Engineer: The target is a DUF1883 domain-containing protein from Morganellaceae: MPSVSHVLTREYLESETTLSITCSHQTNVLVMDDENYAAFKNDEPYDWIGGFSSVFPVRITVSTPGYWNIVFSLPDTLSSSEFDYVINKR

The starting nanobody, numbered sequentially, is: QVQLQESGGGLVQAGGSLRLTCALSERNDSIKMLGWFRQPPGKEREFVASLYVSTGRPHYTDSVKGRFTISRDNAENTLYLQMNSLKTEDTAVYYCAAGLKIGPLNPLEVDYWGQGTQVTVSS

Structure prediction before any mutation:
Amino acid sequence: MPSVSHVLTREYLESETTLSITCSHQTNVLVMDDENYAAFKNDEPYDWIGGFSSVFPVRITVSTPGYWNIVFSLPDTLSSSEFDYVINKR
Amino acid sequence: QVQLQESGGGLVQAGGSLRLTCALSERNDSIKMLGWFRQPPGKEREFVASLYVSTGRPHYTDSVKGRFTISRDNAENTLYLQMNSLKTEDTAVYYCAAGLKIGPLNPLEVDYWGQGTQVTVSS
């Protein structure tokens, strides 16, 4: 299975939507389109919005409408079953 | 093992410019990401900018987009941060960082840190 542990949710977002994201653990909170998510999975260079956060909620705004991948990149020591999050759109 | 040394910090007036330099002590082909963090007074270290070593493609935190430029001179094994239109909010100790994994530089998973250089922006 994949060498990179992550949790994914894919959402259609309107232009200028702000995500308010709270996580159970400090982690990378990344937002990317499908092309970049494919590159992420292939361990190839990709672009993202967001980054590492230890303070929540994190606010991330997308400026282009469409489907976006919200990726929580987890450390090797944390199972996806132990990770929880809440996303609010605004 | 590679060591990172920042220079170019100092006191500058708001609206001014400053260029930070990070010298890497040796080439390390396993380094995939280079970047800059900063620690404002009384705050946690925060991401500023990074680039992919392979492509030079940069990423910036929102508050510096359009004002800061990250770049690299591979021949001189040197990373730069050009800071224009400086604001008092940019006052911080700036750290050079290197990572062995592709993707965002995570401050808990940065593989090599510099010692830091102080940037103070006065009004």

Analyst: All structures and outcomes here come from computational predictions assessed at the interface, not from measurements.

Engineer: The first trial puts valine in place of the binder's Ile102 and alanine in place of Pro104, both in CDR3. Ile102 rests on target Pro45 and Tyr46; Pro104 on Leu30, Tyr46 and Trp48.

Analyst: The modelled interface improves greatly, making this the working design. Val102 meets target Asp43 and Glu44. Ala104 keeps Leu30 and Trp48, and its backbone hydrogen-bonds to target Asn28 and Tyr46. Alanine has the backbone NH that proline lacks, which may help.

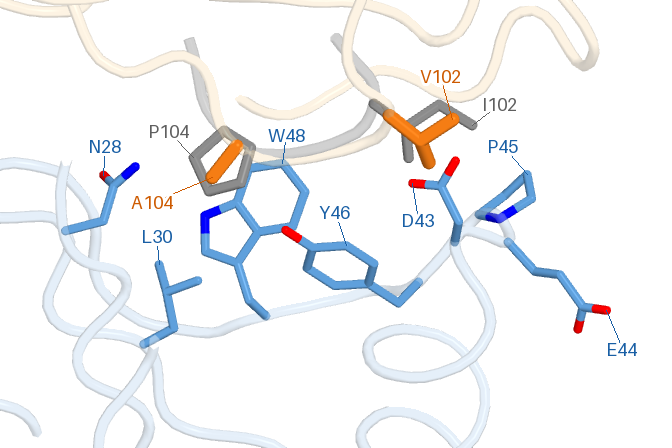
Valine at 102 and alanine at 104 near target Asp43, Tyr46 and Trp48, with old side chains gray, new ones orange and target residues blue. Throughout, dashed lines are the polar contacts of just the one model drawn; the text goes by what most predictions agree on, which may be fewer bonds.

Engineer: What about methionine in place of Val102, alanine in place of Pro107 and leucine in place of Glu109? Pro107 contacts target Phe52; Glu109 touches Pro75 and hydrogen-bonds to Asp76's backbone, despite their like charges.

Analyst: That ranks far lower. Met102 reaches target Asp43 and Pro45, but Ala107 loses contact and Leu109 only grazes Asn28. Losing both ring packing and a hydrogen bond probably hurts.

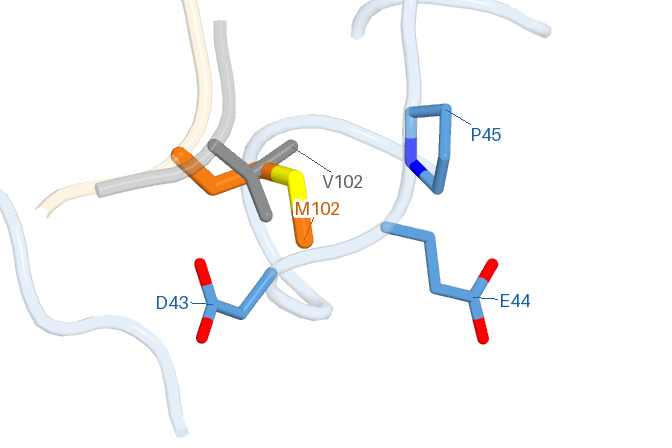
Methionine at 102 beside target Asp43, Glu44 and Pro45.

Engineer: Next come aspartate in place of the binder's Asn28, a CDR1 residue without steady contact, leucine in place of Val102 and proline in place of the hydrogen-bonding Ala104.

Analyst: Binding is predicted to weaken. Asp28 stays uninvolved and Leu102 keeps valine's partners. Pro104 still packs but lacks alanine's backbone bonds, a likely cause.

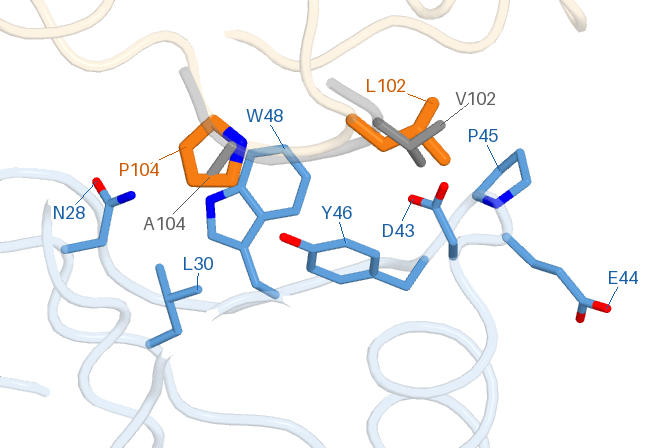
Proline at 104 and leucine at 102 near target Asn28, Asp43 and Trp48.

Engineer: Suppose we use threonine in place of Leu105, arginine in place of Pro107 and histidine in place of Leu108. Leu105 brushes target Asn28 and Phe52, Pro107 lies against Phe52, and Leu108 against Gln26 and Phe52.

Analyst: The design ranks much lower, with no reliable binding arrangement. Polar replacements may suit the greasy surface around target Phe52 poorly.

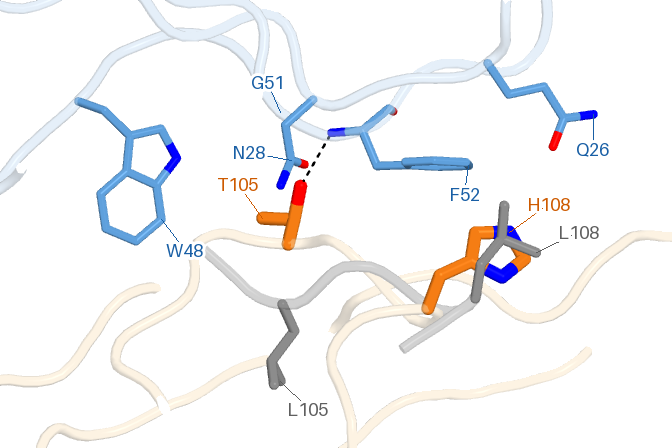
Threonine at 105 and histidine at 108 near target Gln26 and Phe52.

Engineer: And tyrosine in place of Ser54, alanine in place of Arg57 and isoleucine in place of Leu108? In CDR2, Ser54 skims target Pro45 and Arg57 forms a salt bridge with Asp47; Leu108 covers Gln26 and Phe52.

Analyst: The modelled interface deteriorates sharply. Neither new CDR2 residue holds a contact, and Ile108 trades its partners for target Pro75. The salt bridge and Phe52 packing vanish together, so the cause is ambiguous.

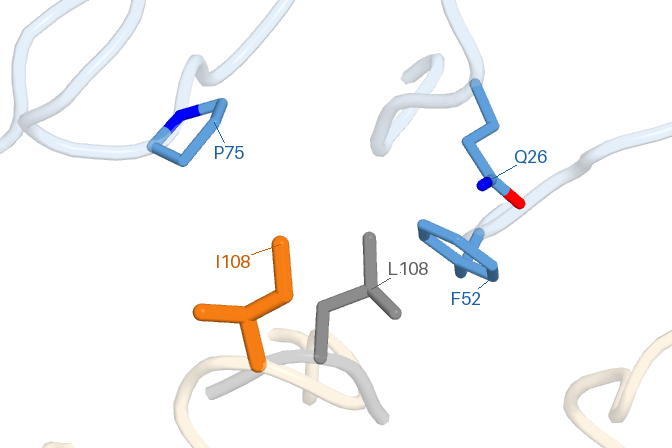
Isoleucine at 108 with target Gln26, Phe52 and Pro75.

Engineer: Now take isoleucine in place of Ser50 and serine in place of Gly103. Both originals lightly touch target Trp48, and Gly103 also Tyr46.

Analyst: They are predicted to destabilize the complex substantially. The binder shifts: Ile50 has no steady partner, Ser103 meets target Val4, and Ala104 loses Asn28 and Leu30. The loop may need glycine's compactness or flexibility.

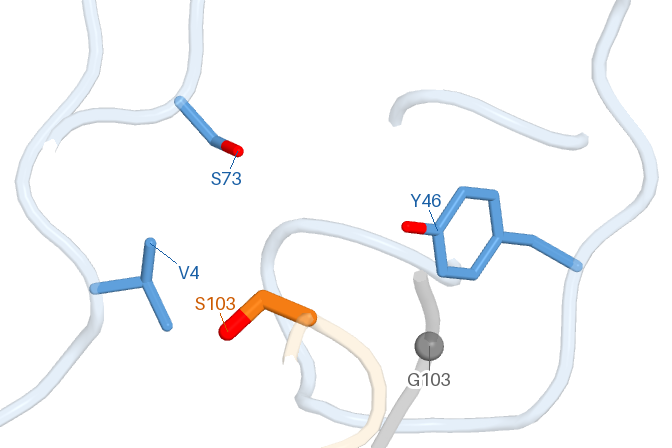
Serine at 103 near target Val4 and Tyr46, with the old binder overlaid on the new pose.

Engineer: How about isoleucine in place of Leu105, which brushes target Asn28 and Phe52, and asparagine in place of Glu109, next to Pro75 and Asp76?

Analyst: This is predicted to bind more tightly and becomes the working design. Ile105 has no steady contact and Asn109 only grazes target Asn28, but the binder's Asn106 gains a hydrogen bond to that residue and Leu108 reaches Pro75. Removing a negative charge beside target Asp76 plausibly contributes.

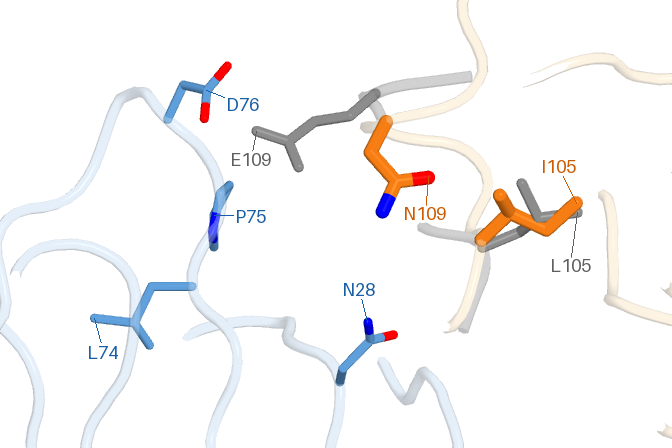
Asparagine at 109 and isoleucine at 105 near target Asn28 and Asp76.

Engineer: Consider serine in place of Gly103 with leucine in place of Asn109. The originals just brush target Tyr46 and Asn28, respectively.

Analyst: The ranking falls steeply, and no dependable pose emerges. Such light contacts explain little, though loop shape could matter.

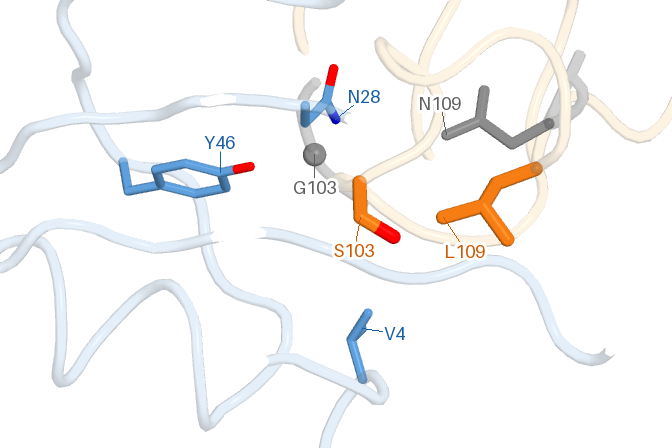
Serine at 103 and leucine at 109 with target Val4, Asn28 and Tyr46.

Engineer: What of isoleucine in place of Ser54, at the edge of target Pro45, and tryptophan in place of Ala104, against Leu30 and Trp48?

Analyst: That ranks far lower, with the binder's placement uncertain. Tryptophan may be too bulky for alanine's niche.

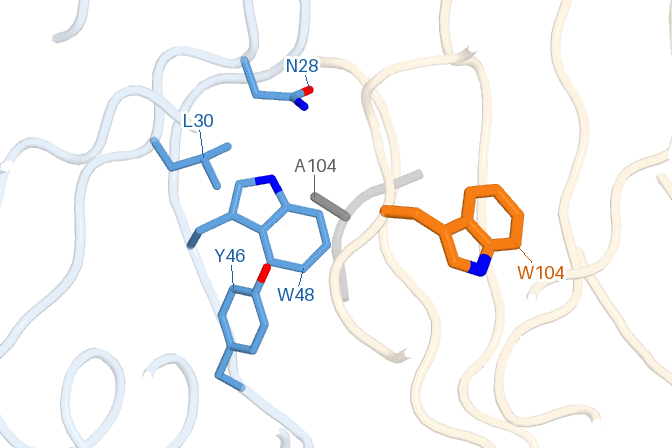
Tryptophan at 104 with target Leu30, Tyr46 and Trp48.

Engineer: Then comes asparagine in place of Leu108, which contacts target Gln26, Phe52 and Pro75, with serine in place of Asn109, barely reaching Asn28.

Analyst: Predicted binding is much weaker, without a convincing pose. Asparagine is probably a poor substitute for leucine against those nonpolar rings.

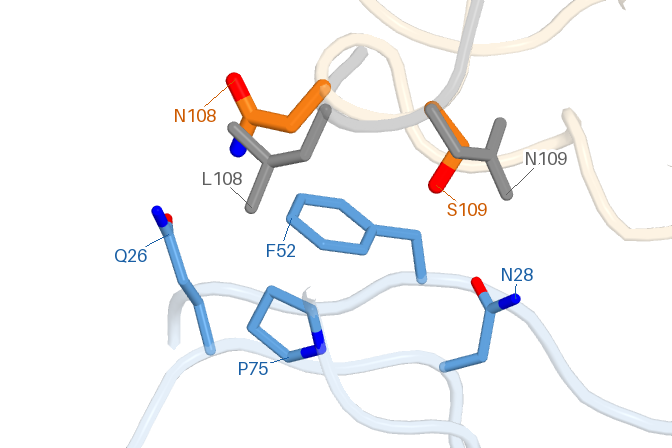
Asparagine at 108 and serine at 109, overlaid on the earlier pose, near target Phe52 and Pro75.

Engineer: In CDR2, what about isoleucine in place of Tyr52 and phenylalanine in place of Arg57? Both originals touch target Pro45. Tyr52 hydrogen-bonds to Tyr46's backbone, and Arg57 to Pro45's while pairing with Asp47.

Analyst: The modelled interface deteriorates badly. Ile52 makes only glancing contacts, Phe57 merely leans on target Asp47, and the binder's His59 loses a hydrogen bond to Trp48. Neither new side chain can hydrogen-bond, which may explain it.

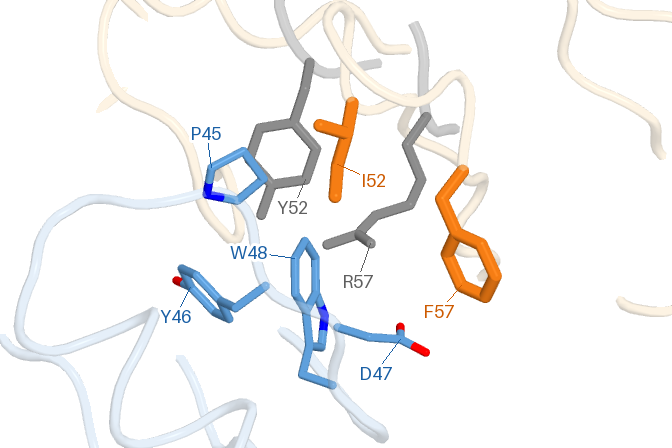
Isoleucine at 52 and phenylalanine at 57 beside target Pro45, Tyr46 and Asp47.

Engineer: Another trial has alanine in place of Arg57, aspartate in place of Gly99 and phenylalanine in place of Leu100. Only Arg57 steadily engages the target, at Pro45 and Asp47.

Analyst: It ranks higher and becomes the working design. None of the new residues holds a contact, so the salt bridge appears dispensable. Ile105's backbone now bonds to target Asn28 as Asn106 lets go, and Asn109 engages Pro75 and Asp76's backbone, though Leu108 leaves Gln26. An indirect reshaping of CDR3 is plausible.

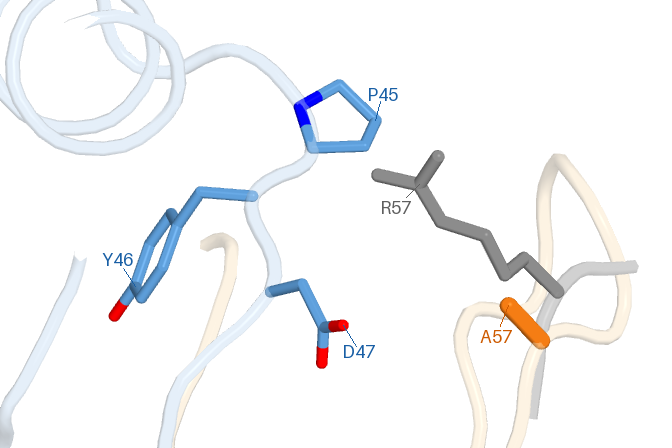
Alanine at 57 near target Pro45, Tyr46 and Asp47.

Engineer: What follows from histidine in place of Lys101, which touches target Val4, and tyrosine in place of Val102, against Asp43 and Glu44?

Analyst: The pair is predicted to destabilize the complex greatly. His101 meets target Met1 and Tyr102 adds Pro45, but Ile105 loses its bond to Asn28. The rings may displace the loop.

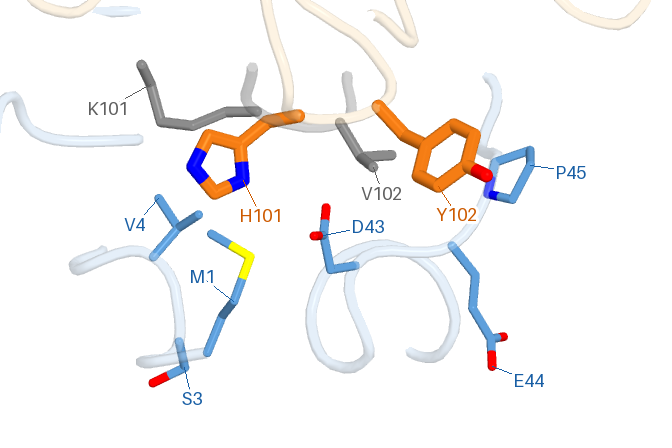
Tyrosine at 102 and histidine at 101 near target Met1, Val4 and Asp43.

Engineer: Take glutamate in place of Gly103, which skims target Tyr46 and Trp48, and aspartate in place of Asn106, which contacts Phe52 and Pro75.

Analyst: Much weaker binding is predicted. Glu103 meets target Val4 and Asp106 keeps Phe52, but CDR3 loses Pro75 and Ile105's bond to Asn28. Added negative charge may suit this acidic target poorly here.

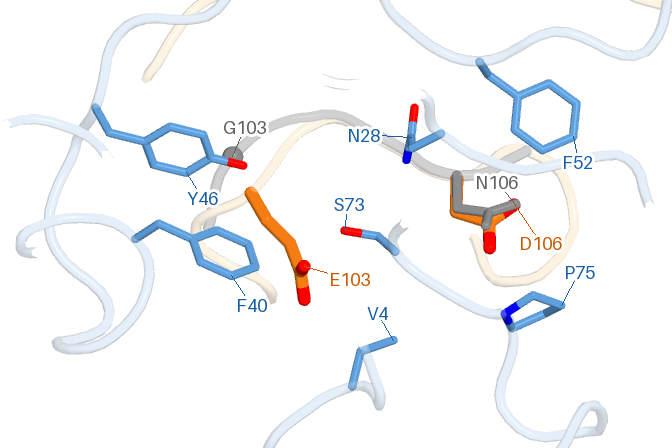
Aspartate at 106 and glutamate at 103 with target Val4, Phe52 and Pro75.

Engineer: And leucine in place of each of Tyr52, Gly103 and Asn106? Tyr52 spans target Pro45, Tyr46 and Trp48, Gly103 brushes the latter two, and Asn106 meets Phe52 and Pro75.

Analyst: This ranks far lower, and no trustworthy pose appears. Losing tyrosine's hydrogen bond or crowding glycine's position could be responsible.

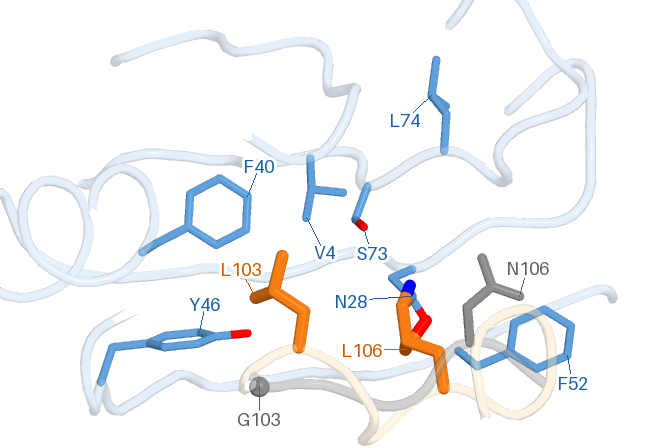
Leucines at 103 and 106 near target Val4, Tyr46 and Phe52.

Engineer: Suppose we have valine in place of Ala104, beside target Leu30 and Trp48, and glycine in place of Asn106, beside Phe52 and Pro75.

Analyst: The ranking drops heavily, with no well-defined pose. Branched valine may crowd its site, while glycine removes packing and could loosen the loop.

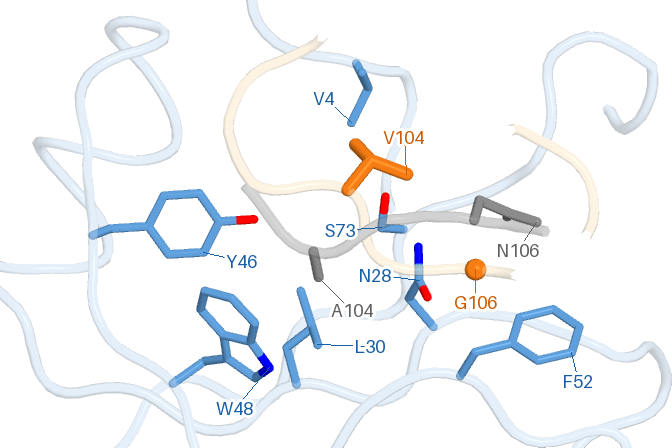
Valine at 104 and glycine at 106 near target Leu30, Trp48 and Phe52.

Engineer: What about tyrosine in place of Ser50, which grazes target Trp48, and asparagine in place of His59, which lies against Trp48 and hydrogen-bonds to Asp47?

Analyst: The modelled interface deteriorates markedly. Tyr50 contacts target Trp48, but Asn59 scarcely does, Tyr52 loses it, and Ile105's bond to Asn28 disappears. The new ring perhaps displaces better-placed neighbours.

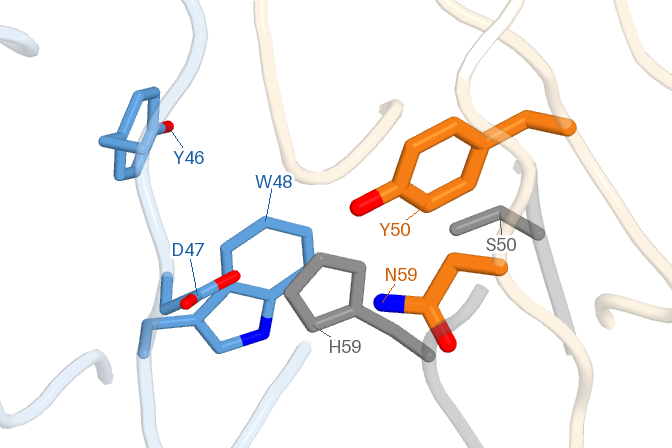
Asparagine at 59 and tyrosine at 50 beside target Asp47 and Trp48.

Engineer: Now consider asparagine in place of Val102, against target Asp43 and Glu44, and histidine in place of Ala104, against Leu30 and Trp48.

Analyst: They are predicted to destabilize the complex considerably. Asn102 hydrogen-bonds to target Asp43, His104 to Phe52's backbone, and the binder's Lys32 gains a salt bridge to Asp43. Yet Leu30 packing and Ile105's bond are lost, suggesting that fit outweighs added polar contacts.

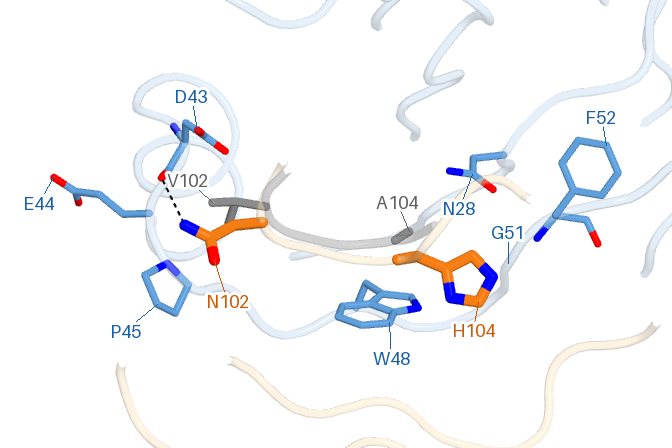
Histidine at 104 and asparagine at 102 near target Asp43, Trp48 and Phe52.

Engineer: How does tyrosine in place of Val102 fare with histidine in place of Asn109? Val102 contacts target Asp43 and Glu44; Asn109 touches Pro75 and bonds to Asp76's backbone.

Analyst: It is predicted to bind far more weakly. Tyr102 adds target Pro45, but His109 retains only Pro75, Ile105 loses Asn28 and Tyr52 loses Trp48. Extra bulk may unseat CDR3.

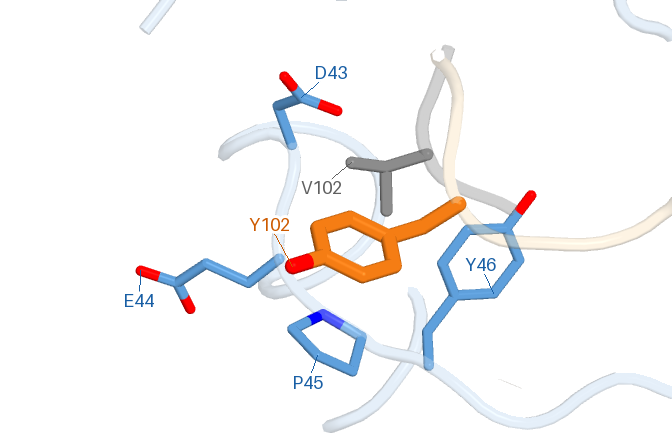
Tyrosine at 102 beside target Asp43, Glu44 and Pro45.

Engineer: Which design ranks highest overall?

Analyst: The working design with Ala57, Asp99, Phe100, Val102, Ala104, Ile105 and Asn109. It ranks far above the start, with a confidently predicted interface.

Its sequence is: QVQLQESGGGLVQAGGSLRLTCALSERNDSIKMLGWFRQPPGKEREFVASLYVSTGAPHYTDSVKGRFTISRDNAENTLYLQMNSLKTEDTAVYYCAADFKVGAINPLNVDYWGQGTQVTVSS

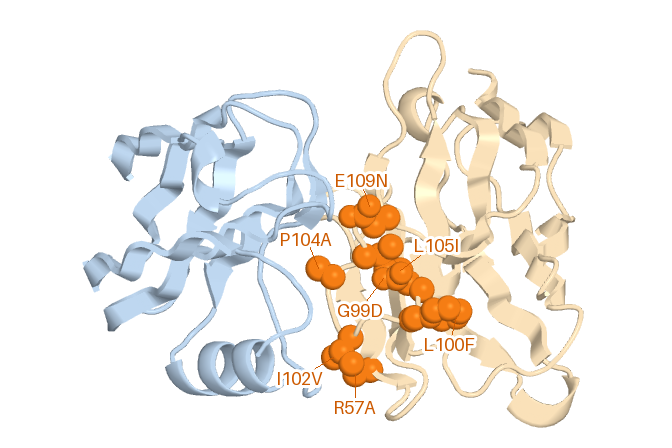
The final complex, target pale blue and binder pale orange, with side chains that differ from the start as orange spheres.

Engineer: What does this target want from a binder?

Analyst: Substitutions came in groups, so individual preferences are inferred. The predictions favor binder Tyr52 and His59 packing and hydrogen-bonding along target Pro45 to Trp48. In CDR3 they favor Lys101 against target Val4, compact Val102, glycine at 103 and small Ala104, with the backbones of 104 and 105 bonding to target Asn28. Binder Asn106, Pro107 and Leu108 cover the target's Phe52 and Pro75 patch, and neutral, polar Asn109 suits Asp76. The predictions disfavor bulk at binder positions 50 and 102 to 104, proline at 104, polar replacements at 107 and 108, and negative charge at 106 or 109.